Engineer: The target is a Lin1244/Lin1753-like N-terminal domain-containing protein from bacteria, and the stretch we have may be only one domain of it. Target sequence: MSMINKGIPYFPTPANFFDEEIMELLEAKFGILSSYIVMRLLCKIYKEGYYISWGKEQSLIFVRKVGGGIKEEVMEKIIELLLEKEFFNKNIYEKYGVLTSEQIQKVWLEATVRRKIDFSKLPYLLEVRPGNGKQKGGTNKKDADIFKADAEVNPENEDISGQTKPNQNKLSSEEEETSNASFEIPGYAYNQTTHNVTGLLESLERHKVTDLKEKQAIMKLSDYGRKGTQIWRLFSNTTWGKIGAPGKYIIAALTNKQK
The starting binder is a minibinder of 91 residues. Starting sequence: SMSLEELLEKIKEVMTKALEAKVNGEDSEEYVEELADLRVEFKEQASEEDNDISNFLLGLIVKLRSGEPIDAEEYIKKFEELVEKFKKRHS

Predicted structure:
């Protein structure tokens, strides 16, 4: 069951890791320990899998373990720079409070490709792009279009509704905003290759499904927006202007098909 | 063992079977496992400039195991394009 929490014992590191512009910039701004901190973060991520939850509490614990007089404020600025320079995926972090990247995930997937893993249950998975081997640290990831065939997936499904991740992200306790994302959404549903949770929530709001019990039922019946299921045809094929109770209508339609 | 070009031909054969099984609602996992083994063999023999092929295959394996619908023709076309790039790279 919890195979998604298994780490890997080794990961490749580029021979020029410390010569990369981001590492040189970090060391110039925050001292030589900053690149060591990045290596410790990578070790922590791969030890746990391919992502870690990151917020105030995790940062405090991590800084204490690192030692060396690193202050929390400096750690926060290091993370901010790593996000700004796309060493970690900024969008996933802002939406879910998770540190990961396409490169980190590619390394993990490579190491685990022969394991019997239920890939439909992997959370926060980014699309694997063929890339010509030169992801210049730039943002040209969107030019790898092999996985755009199901173009209904919106890259900015990352409006902040994903606050269901670890509540301890740096946004503090007030960011425990439980509005549209307060449902108990399982981790596997955040996998962008299999699910579109954000699109489901947006569609429910667009069609004025505001009752929490109805939203929760629809979430469960649609397996939290799993792609290729009936919920998406229902949204596109229904004349909503004639529907007086859209939430009940959706529930009835999904229940009749699941018989 | 097979040459890189022989591996690419076998890879195309196996990925086509995996994609056909997936499109027909059949279990593709036996083919996906074979594809994963062939991918490792290709990666061991190939150079770093050929990682576009191994990364494409990794993405395909993940997609086949994800339960998502898949456009088999699009994947086959993209693989053929990558093989053409490979041939030009090594001609």
């Amino acid at each position: 069951m919890s195979m998604i929490n298994k780490g890997i014992p080794y990961f490749p590191t580029p021979a020029n890791f410390f010569d990369e512009e981001i590492m040189e910039l970090l060391e110039a701004k925050f001292g030589i320990l900053s690149s060591y901190i990045v290596m410790r973060l990578l070790c922590k991520i791969y030890k746990e899998g391919y992502y870690i939850s990151w917020g105030k509490e995790q940062s405090l614990i991590f800084v204490r373990k690192v030692g060396g007089g690193i202050k929390e404020e400096v750690m926060e600025k290091i993370i901010e720079l790593l996000l700004e320079k796309e060493f970690f995926n900024k969008n996933i972090y802002e939406k879910y409070g998770v540190l990961t990247s396409e490169q980190i995930q590619k390394v993990w997937l490579e190491a685990t490709v022969r394991r019997k893993i239920d890939f439909s249950k992997l959370p926060y998975l980014l699309e694997v792009r063929p890339g010509n081997g030169k992801q210049k640290g730039g943002t040209n990831k969107k030019d790898a279009d092999i996985f755009k065939a199901d173009a209904e997936v919106n890259p900015e499904n990352e409006d902040i509704s994903g606050q269901t991740k670890p509540n301890q992200n740096k946004l503090s306790s007030e960011e425990e905003e439980t509005s549209n994302a307060s449902f108990e959404i399982p981790g596997y549903a955040y996998n962008q290759t299999t699910h579109n949770v954000t699109g489901l929530l947006e569609s429910l709001e667009r069609h004025k499904v505001t009752d929490l019990k109805e939203k929760q039922a629809i979430m469960k019946l649609s397996d939290y927006g799993r792609k290729g299921t009936q919920i998406w045809r229902l949204f596109s094929n229904t004349t909503w202007g004639k529907i007086g109770a859209p939430g009940k209508y959706i529930i009835a339609a999904l229940t009749n098909k699941q018989k | 063992s097979m040459s890189l070009e022989e591996l690419l031909e076998k890879i195309k054969e196996v990925m086509t079977k995996a994609l056909e099984a997936k499109v027909n609602g059949e279990d593709s996992e036996e083919y996906v496992e074979e594809l994963a083994d062939l991918r490792v063999e290709f990666k061991e023999q190939a150079s770093e400039e050929d990682n576009d092929i191994s990364n494409f295959l990794l993405g395909l394996i993940v997609k086949l195991r994800s339960g998502e619908p898949i456009d088999a023709e699009e994947y086959i076309k993209k693989f053929e394009e990558l093989v053409e790039k490979f041939k030009k790279r090594h001609s």
Where on the target does it sit?

Analyst: Mostly on target L109 and E110, in a helix, and on V113, R114 and K116 in the loop that follows, with F119 just beyond. It also reaches target P130 in one loop and K227 and G228 in another. So the site mixes greasy residues with charged ones. On the binder's helix 2, E33 and D37 form salt bridges with target K116 and R114, while R39 and K43 pair with target E110. On its helix 3, L58, I61 and V62 cover target L109, V113 and F119, and N55 and F56 rest on target P130. All of this is computed, the structures as well as the outcomes: a model scores each interface, and nothing has been measured.

Engineer: Take L58->H, on the binder's helix 3. Does the binder attach to the target better than before?

Analyst: No, it is predicted to attach far less well, so L58 stays. In the starting design, L58 lies against target L109 and V113. With H58 the model finds no placement it trusts, so the new contacts can't be read. Polarity is the likely problem: histidine is a poor stand-in for leucine beside aliphatic side chains.

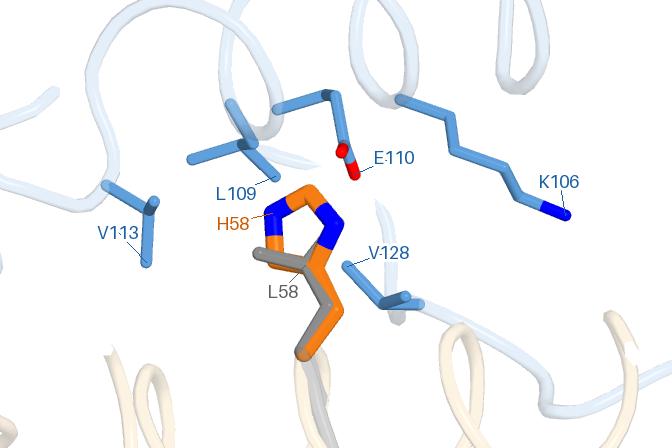
Close-up of L58->H laid onto the earlier design's pose, with the old side chain gray, the new one orange and target residues K106, L109, E110, V113 and V128 blue. These views use one predicted model apiece and draw its polar contacts as dashes; only those that persist from model to model count as bonds in the text.

Engineer: Next is E68->V, in the loop after helix 3. Is binding to the target going down?

Analyst: No, it goes up instead, by the model's estimate, and V68 joins the current lead. E68 sat against target K227. V68 only grazes target R226, and the whole pose shifts. One weak contact replacing another doesn't explain the gain, so the cause stays open.

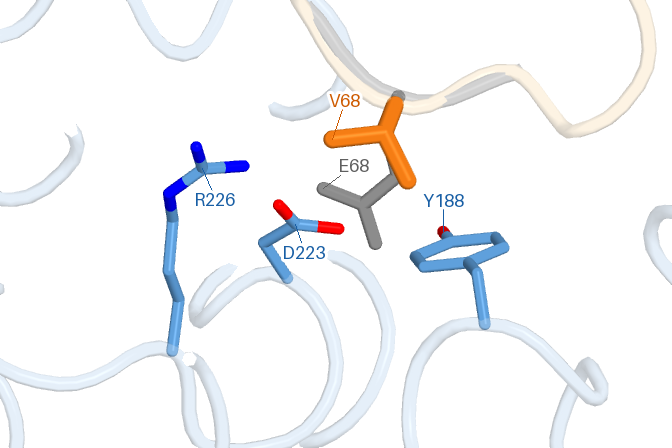
Close-up of E68->V, the old binder laid onto the new pose, with target residues Y188, D223 and R226.

Engineer: One position earlier in that loop, G67->N. What is the likely effect?

Analyst: Likely no real change in predicted binding, so G67 stays. The glycine has no steady target contact, and N67 merely brushes target S120. The pose shifts, and the binder's R65 picks up hydrogen bonds to target R115 and F119. Why those extra bonds bring no predicted gain, the contacts don't say.

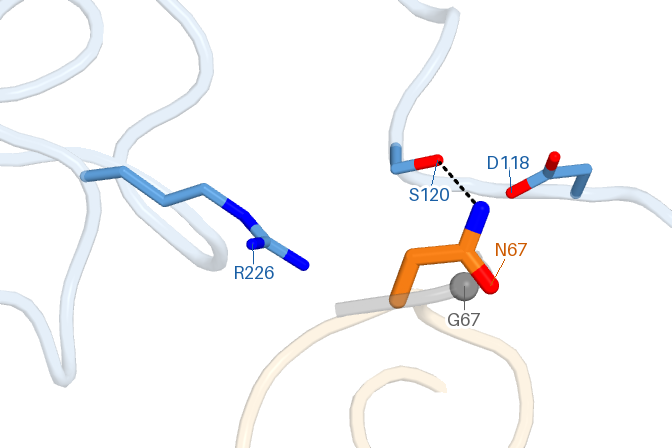
Close-up of G67->N, with target residues D118, S120 and R226.

Engineer: Now three edits together on helix 3: N55->D, V62->A and R65->N. Does this mutant attach better than the current lead?

Analyst: No, much less well, according to the prediction, and all three are dropped. N55 rests on target K106 and P130 and hydrogen-bonds to the backbone of P130. V62 covers target L109 and F119. R65 bonds to the backbone of target V113 and lies on F119. The model has no reliable pose for the mutant, so nothing replaces these contacts on paper. Shortening V62 and R65 probably costs contact area, but the blame can't be divided among the three.

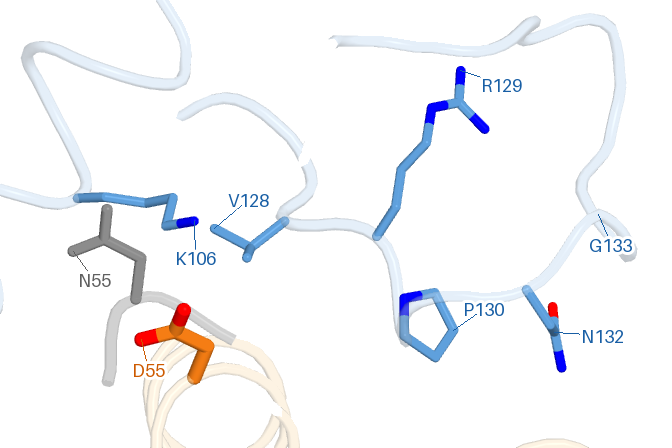
Close-up of N55->D, with target residues K106, V128, R129, P130, N132 and G133.

Engineer: Back to position 58, with L58->M. After this edit, does binding go down?

Analyst: No, it is expected to stay level, and the current lead keeps L58. M58 still covers target L109 and V113, and in a shifted pose it also touches E110 and V128. Methionine is greasy and close to leucine in size, which probably explains why it is tolerated where histidine was not.

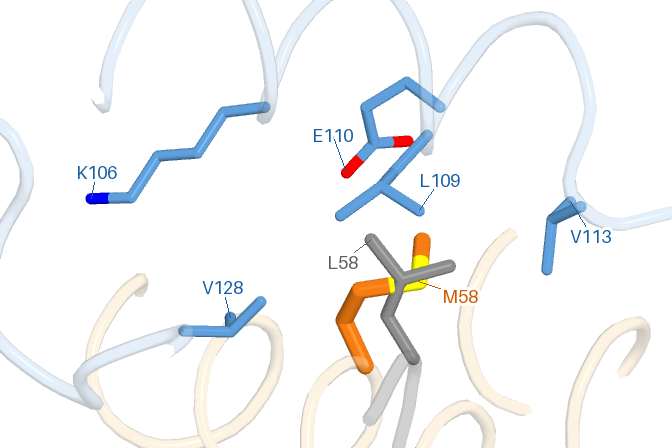
Close-up of L58->M, with target residues K106, L109, E110, V113 and V128.

Engineer: And the neighbour on helix 3, G59->M? What is its likely effect?

Analyst: Likely a large loss in predicted binding, so G59 stays. The glycine just grazes target V128. Put methionine there and the model no longer gives a dependable pose. Size is the likely reason: a long side chain may not fit where glycine has none.

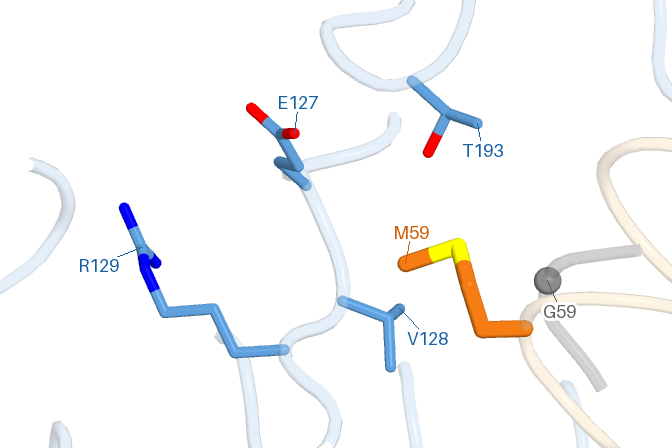
Close-up of G59->M, with target residues E127, V128, R129 and T193.

Engineer: Another set of three: E49->L in a loop, I61->D on helix 3 and V68->P in the later loop. Does the binder attach better?

Analyst: No, the model expects weaker binding, and none is kept. Position 49 has no steady target contact before or after. I61 sits on target V113, and D61 loses that contact. P68 moves onto target T194. Elsewhere in the shifted pose, the binder's E29 forms a salt bridge with target K116, and L58 reaches K106. A charged aspartate suits greasy V113 badly, which may matter here, though the three edits aren't separated.

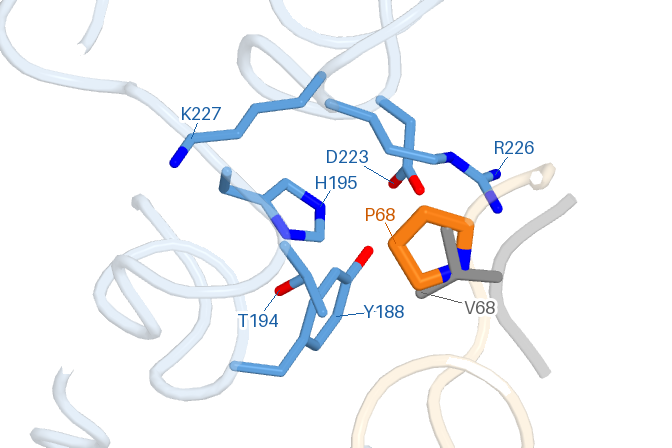
Close-up of V68->P, with target residues Y188, T194, H195, D223, R226 and K227.

Engineer: What about V68->Y alone? Is binding going down?

Analyst: Yes, it is predicted to go down, so V68 remains. V68 scarcely meets target R226, whereas Y68 lies on target A151 and hydrogen-bonds to its backbone. On contacts alone that looks like progress. The pose shifts too, and the listed contacts don't explain the loss.

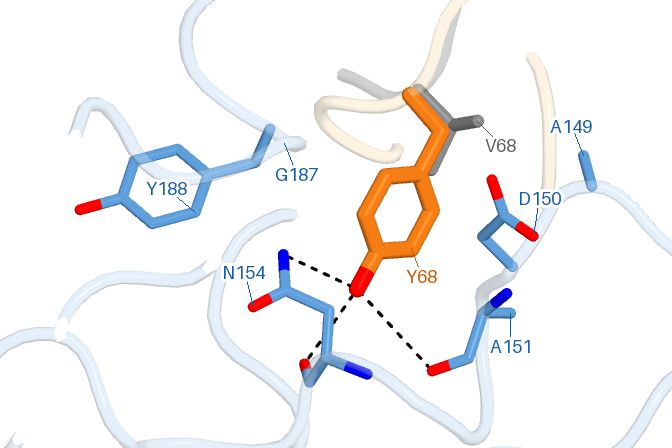
Close-up of V68->Y, the old binder laid onto the new pose, with target residues A149, D150, A151, N154, G187 and Y188.

Engineer: On helix 2, then, R39->Y. What is the likely effect?

Analyst: Likely a gain in predicted binding, and Y39 enters the current lead. R39 held a salt bridge with target E110, while Y39 rests on target V113. The pose shifts: the binder's K63 now pairs with target D150, L58 touches E110 and K78 reaches I146, but N55 loses its bond to the backbone of P130. Tyrosine's aromatic ring probably suits greasy V113 better than a charged arginine would.

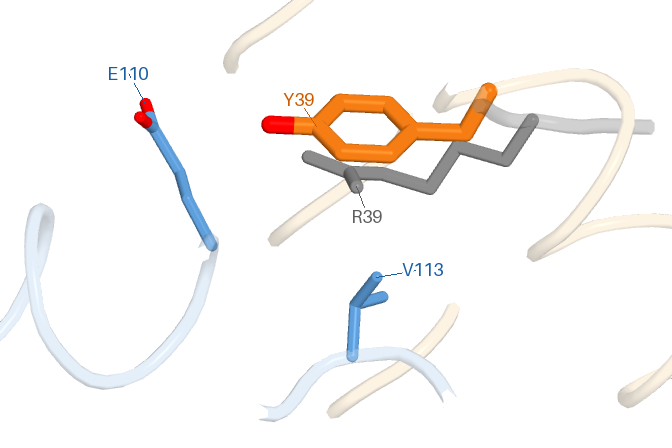
Close-up of R39->Y, with target residues E110 and V113.

Engineer: With Y39 in place, G67->N again. Does it attach better this time?

Analyst: No, about as before, the model suggests, so G67 stays. G67 grazes target R226. N67 lies on target L201, and the binder's P69 joins it there. In exchange, K63 loses its salt bridge with target D150 and its contact with T193, though it also moves away from the like charge of K227. Gains and losses may simply cancel.

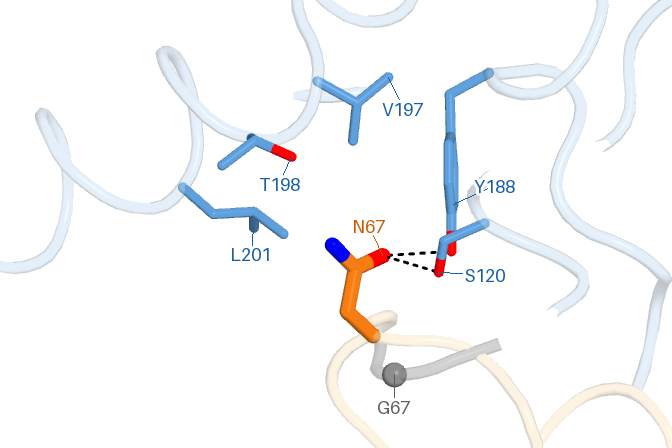
Close-up of G67->N, the old binder laid onto the new pose, with target residues S120, Y188, V197, T198 and L201.

Engineer: L58->H also comes up again on this background. Is binding going down?

Analyst: Yes, sharply, in the prediction, and L58 is kept. It now rests on target L109 and E110, and once more the model can't place H58 with any confidence. The earlier inference still fits: a polar ring is a poor match for a spot that leucine and methionine fill.

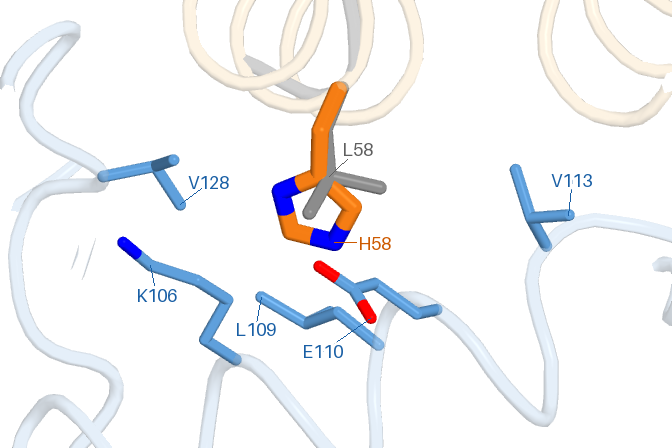
Close-up of L58->H laid onto the earlier design's pose, with target residues K106, L109, E110, V113 and V128.

Engineer: D37->Y, on helix 2. What is the likely effect?

Analyst: Likely no real change in the computed binding, so D37 stays. D37 forms a salt bridge with target R114, and Y37 lies against the same arginine. An aromatic ring can sit well beside arginine, which may make up for the lost charge pair.

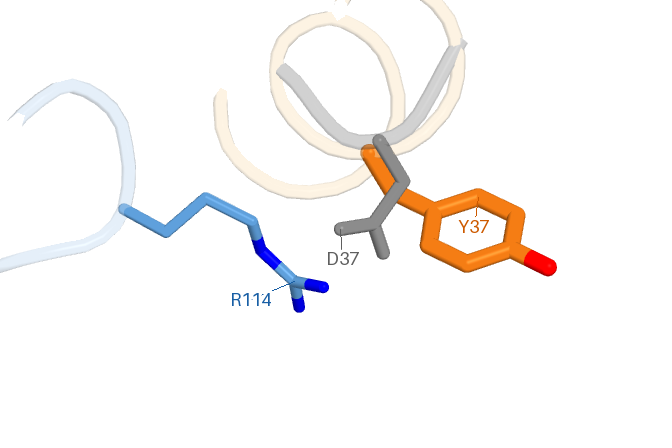
Close-up of D37->Y, with target residue R114.

Engineer: E74->V, on helix 4. Does the binder attach to the target better than before?

Analyst: No, about the same, as modelled, and E74 stays. Both side chains rest on target A149. That shared contact is probably why so little changes, even though a charge is removed.

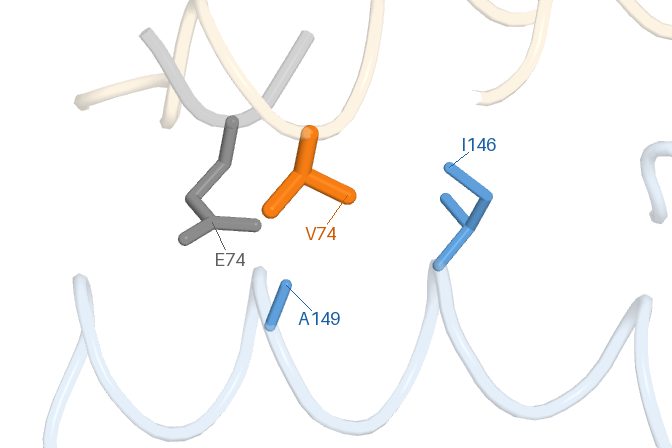
Close-up of E74->V, with target residues I146 and A149.

Engineer: Three more together: N51->Y and R65->Y on helix 3, and S66->H just after it. Is binding going down?

Analyst: Yes, the predicted drop is large, and none is carried forward. Y51 grazes target P130 and N132, much as N51 grazed P130 and G131. Y65 covers target F119 but gives up R65's hydrogen bond to the backbone of V113. H66 gains contact with target F119, S120 and F147. The binder's D52 also gains a backbone bond to N132, while K63 leaves T193. Losing R65's polar bond may hurt, but the contacts don't settle which edit does the damage.

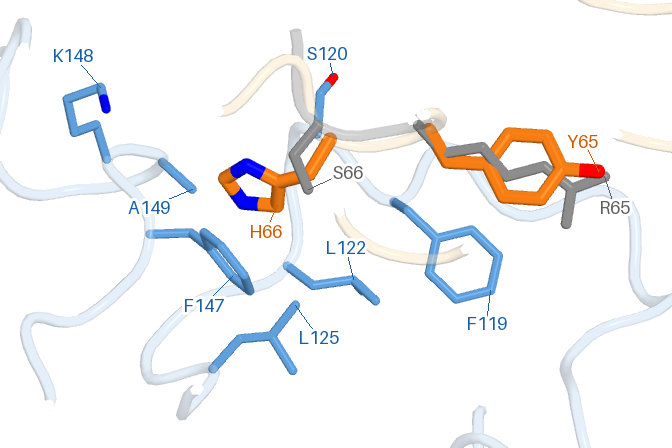
Close-up of S66->H and R65->Y, the old binder laid onto the new pose, with target residues F119, S120, L122, L125, F147, K148 and A149.

Engineer: And D37->H, L58->I and V68->Y in one mutant? What is the likely effect?

Analyst: Likely a large loss in predicted binding, so all three are dropped. In the current lead, D37 pairs with target R114, L58 covers L109 and E110, and V68 touches T194. The mutant gets no pose the model stands behind. V68->Y was already unfavorable alone, on an earlier background, but the shares of the other two can't be separated.

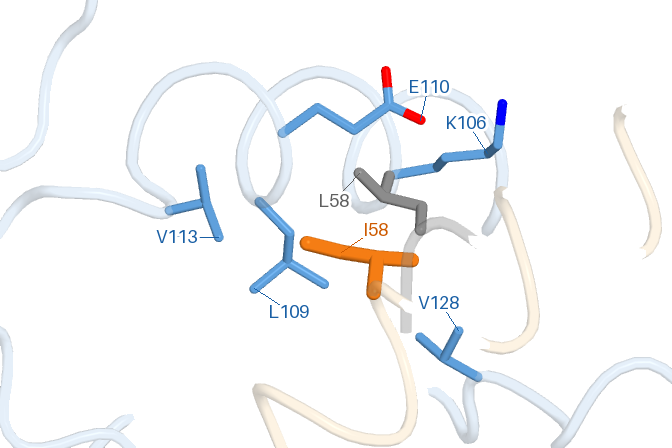
Close-up of L58->I, with target residues K106, L109, E110, V113 and V128.

Engineer: L58->F keeps position 58 greasy. Does it attach better?

Analyst: No, far less well, by the model's reckoning, and L58 holds its place beside target L109 and E110. F58 has no pose that can be trusted. Being greasy is evidently not enough here. A bulky, rigid ring probably fits worse than a slimmer aliphatic chain.

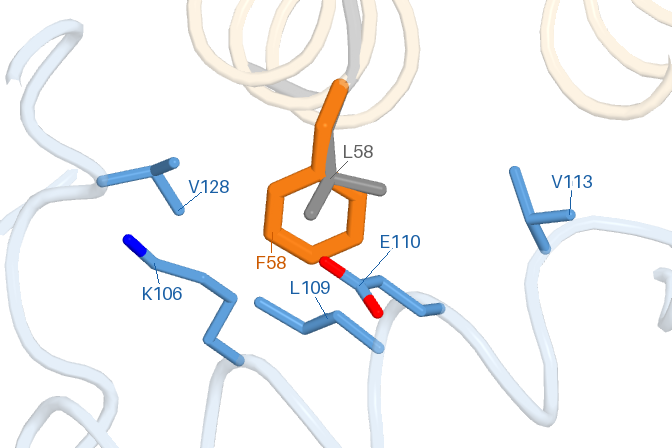
Close-up of L58->F laid onto the earlier design's pose, with target residues K106, L109, E110, V113 and V128.

Engineer: Then N51->E on helix 3, with G67->N and P69->K in the loop. Is binding going down?

Analyst: No, it is predicted to go up, and all three edits are kept. N51 only grazed target P130 and G131, while E51 forms a salt bridge with target K106. N67 makes backbone hydrogen bonds to target S120 and R226 and rests on S120. K69 merely skims K227 and G228, where P69 lay on G228. The binder's E29 also settles on target K116. Opposite charges at E51 and K106 offer a plausible reason, but the trio was never split. G67->N alone was level twice, on earlier backgrounds.

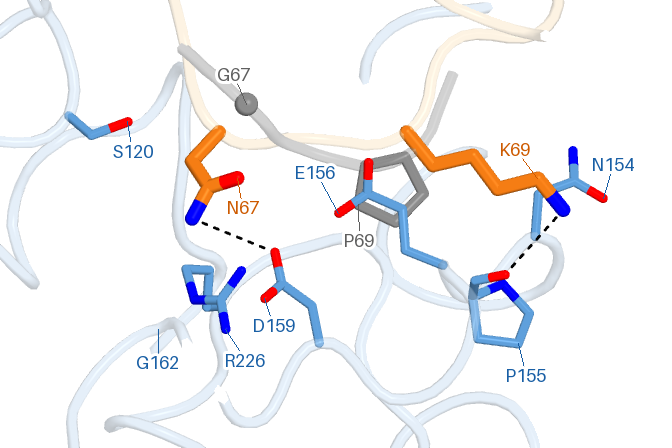
Close-up of P69->K and G67->N, with target residues S120, N154, P155, E156, D159, G162 and R226.

Engineer: Which design is the overall best, and what does it carry?

Analyst: This last one, predicted to bind far better than the start. It carries R39->Y, N51->E, G67->N, E68->V and P69->K. Final sequence: SMSLEELLEKIKEVMTKALEAKVNGEDSEEYVEELADLYVEFKEQASEEDEDISNFLLGLIVKLRSNVKIDAEEYIKKFEELVEKFKKRHS

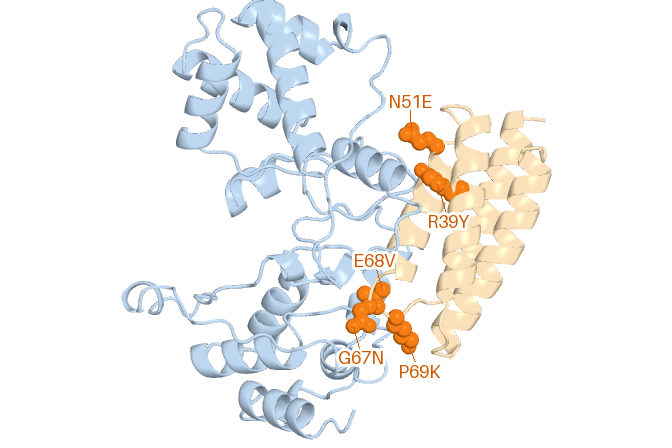
The whole final complex, target pale blue and binder pale orange, with the side chains that differ from the start as orange spheres.

Engineer: So what does this target want from a binder?

Analyst: The predictions favor a greasy core on helix 3 with matched charges around it. Position 58, over target L109 and V113, wants leucine or methionine. Histidine and phenylalanine are strongly disfavored, and isoleucine is untested alone. Position 59 should stay glycine rather than take a long side chain. I61 and V62 suit target V113, L109 and F119, though their replacements failed only in company. The same doubt covers R65, which bonds to the target's backbone and lies on F119.

On helix 2, tyrosine at 39 is favored over target V113, and K43 answers E110. Position 37 accepts aspartate or tyrosine beside target R114. On helix 3, K63 can pair with target D150, and glutamate at 51 with K106, though the benefit of E51 is not isolated.

In the loop, position 68 favors valine over glutamate or tyrosine, for reasons the contacts leave unclear. Asparagine at 67 is tolerated and belongs to the best trio. Above all, avoid polar or bulky aromatic side chains at 58, and don't count new contacts as proof of better binding: Y68 gained some and still fell in the predictions.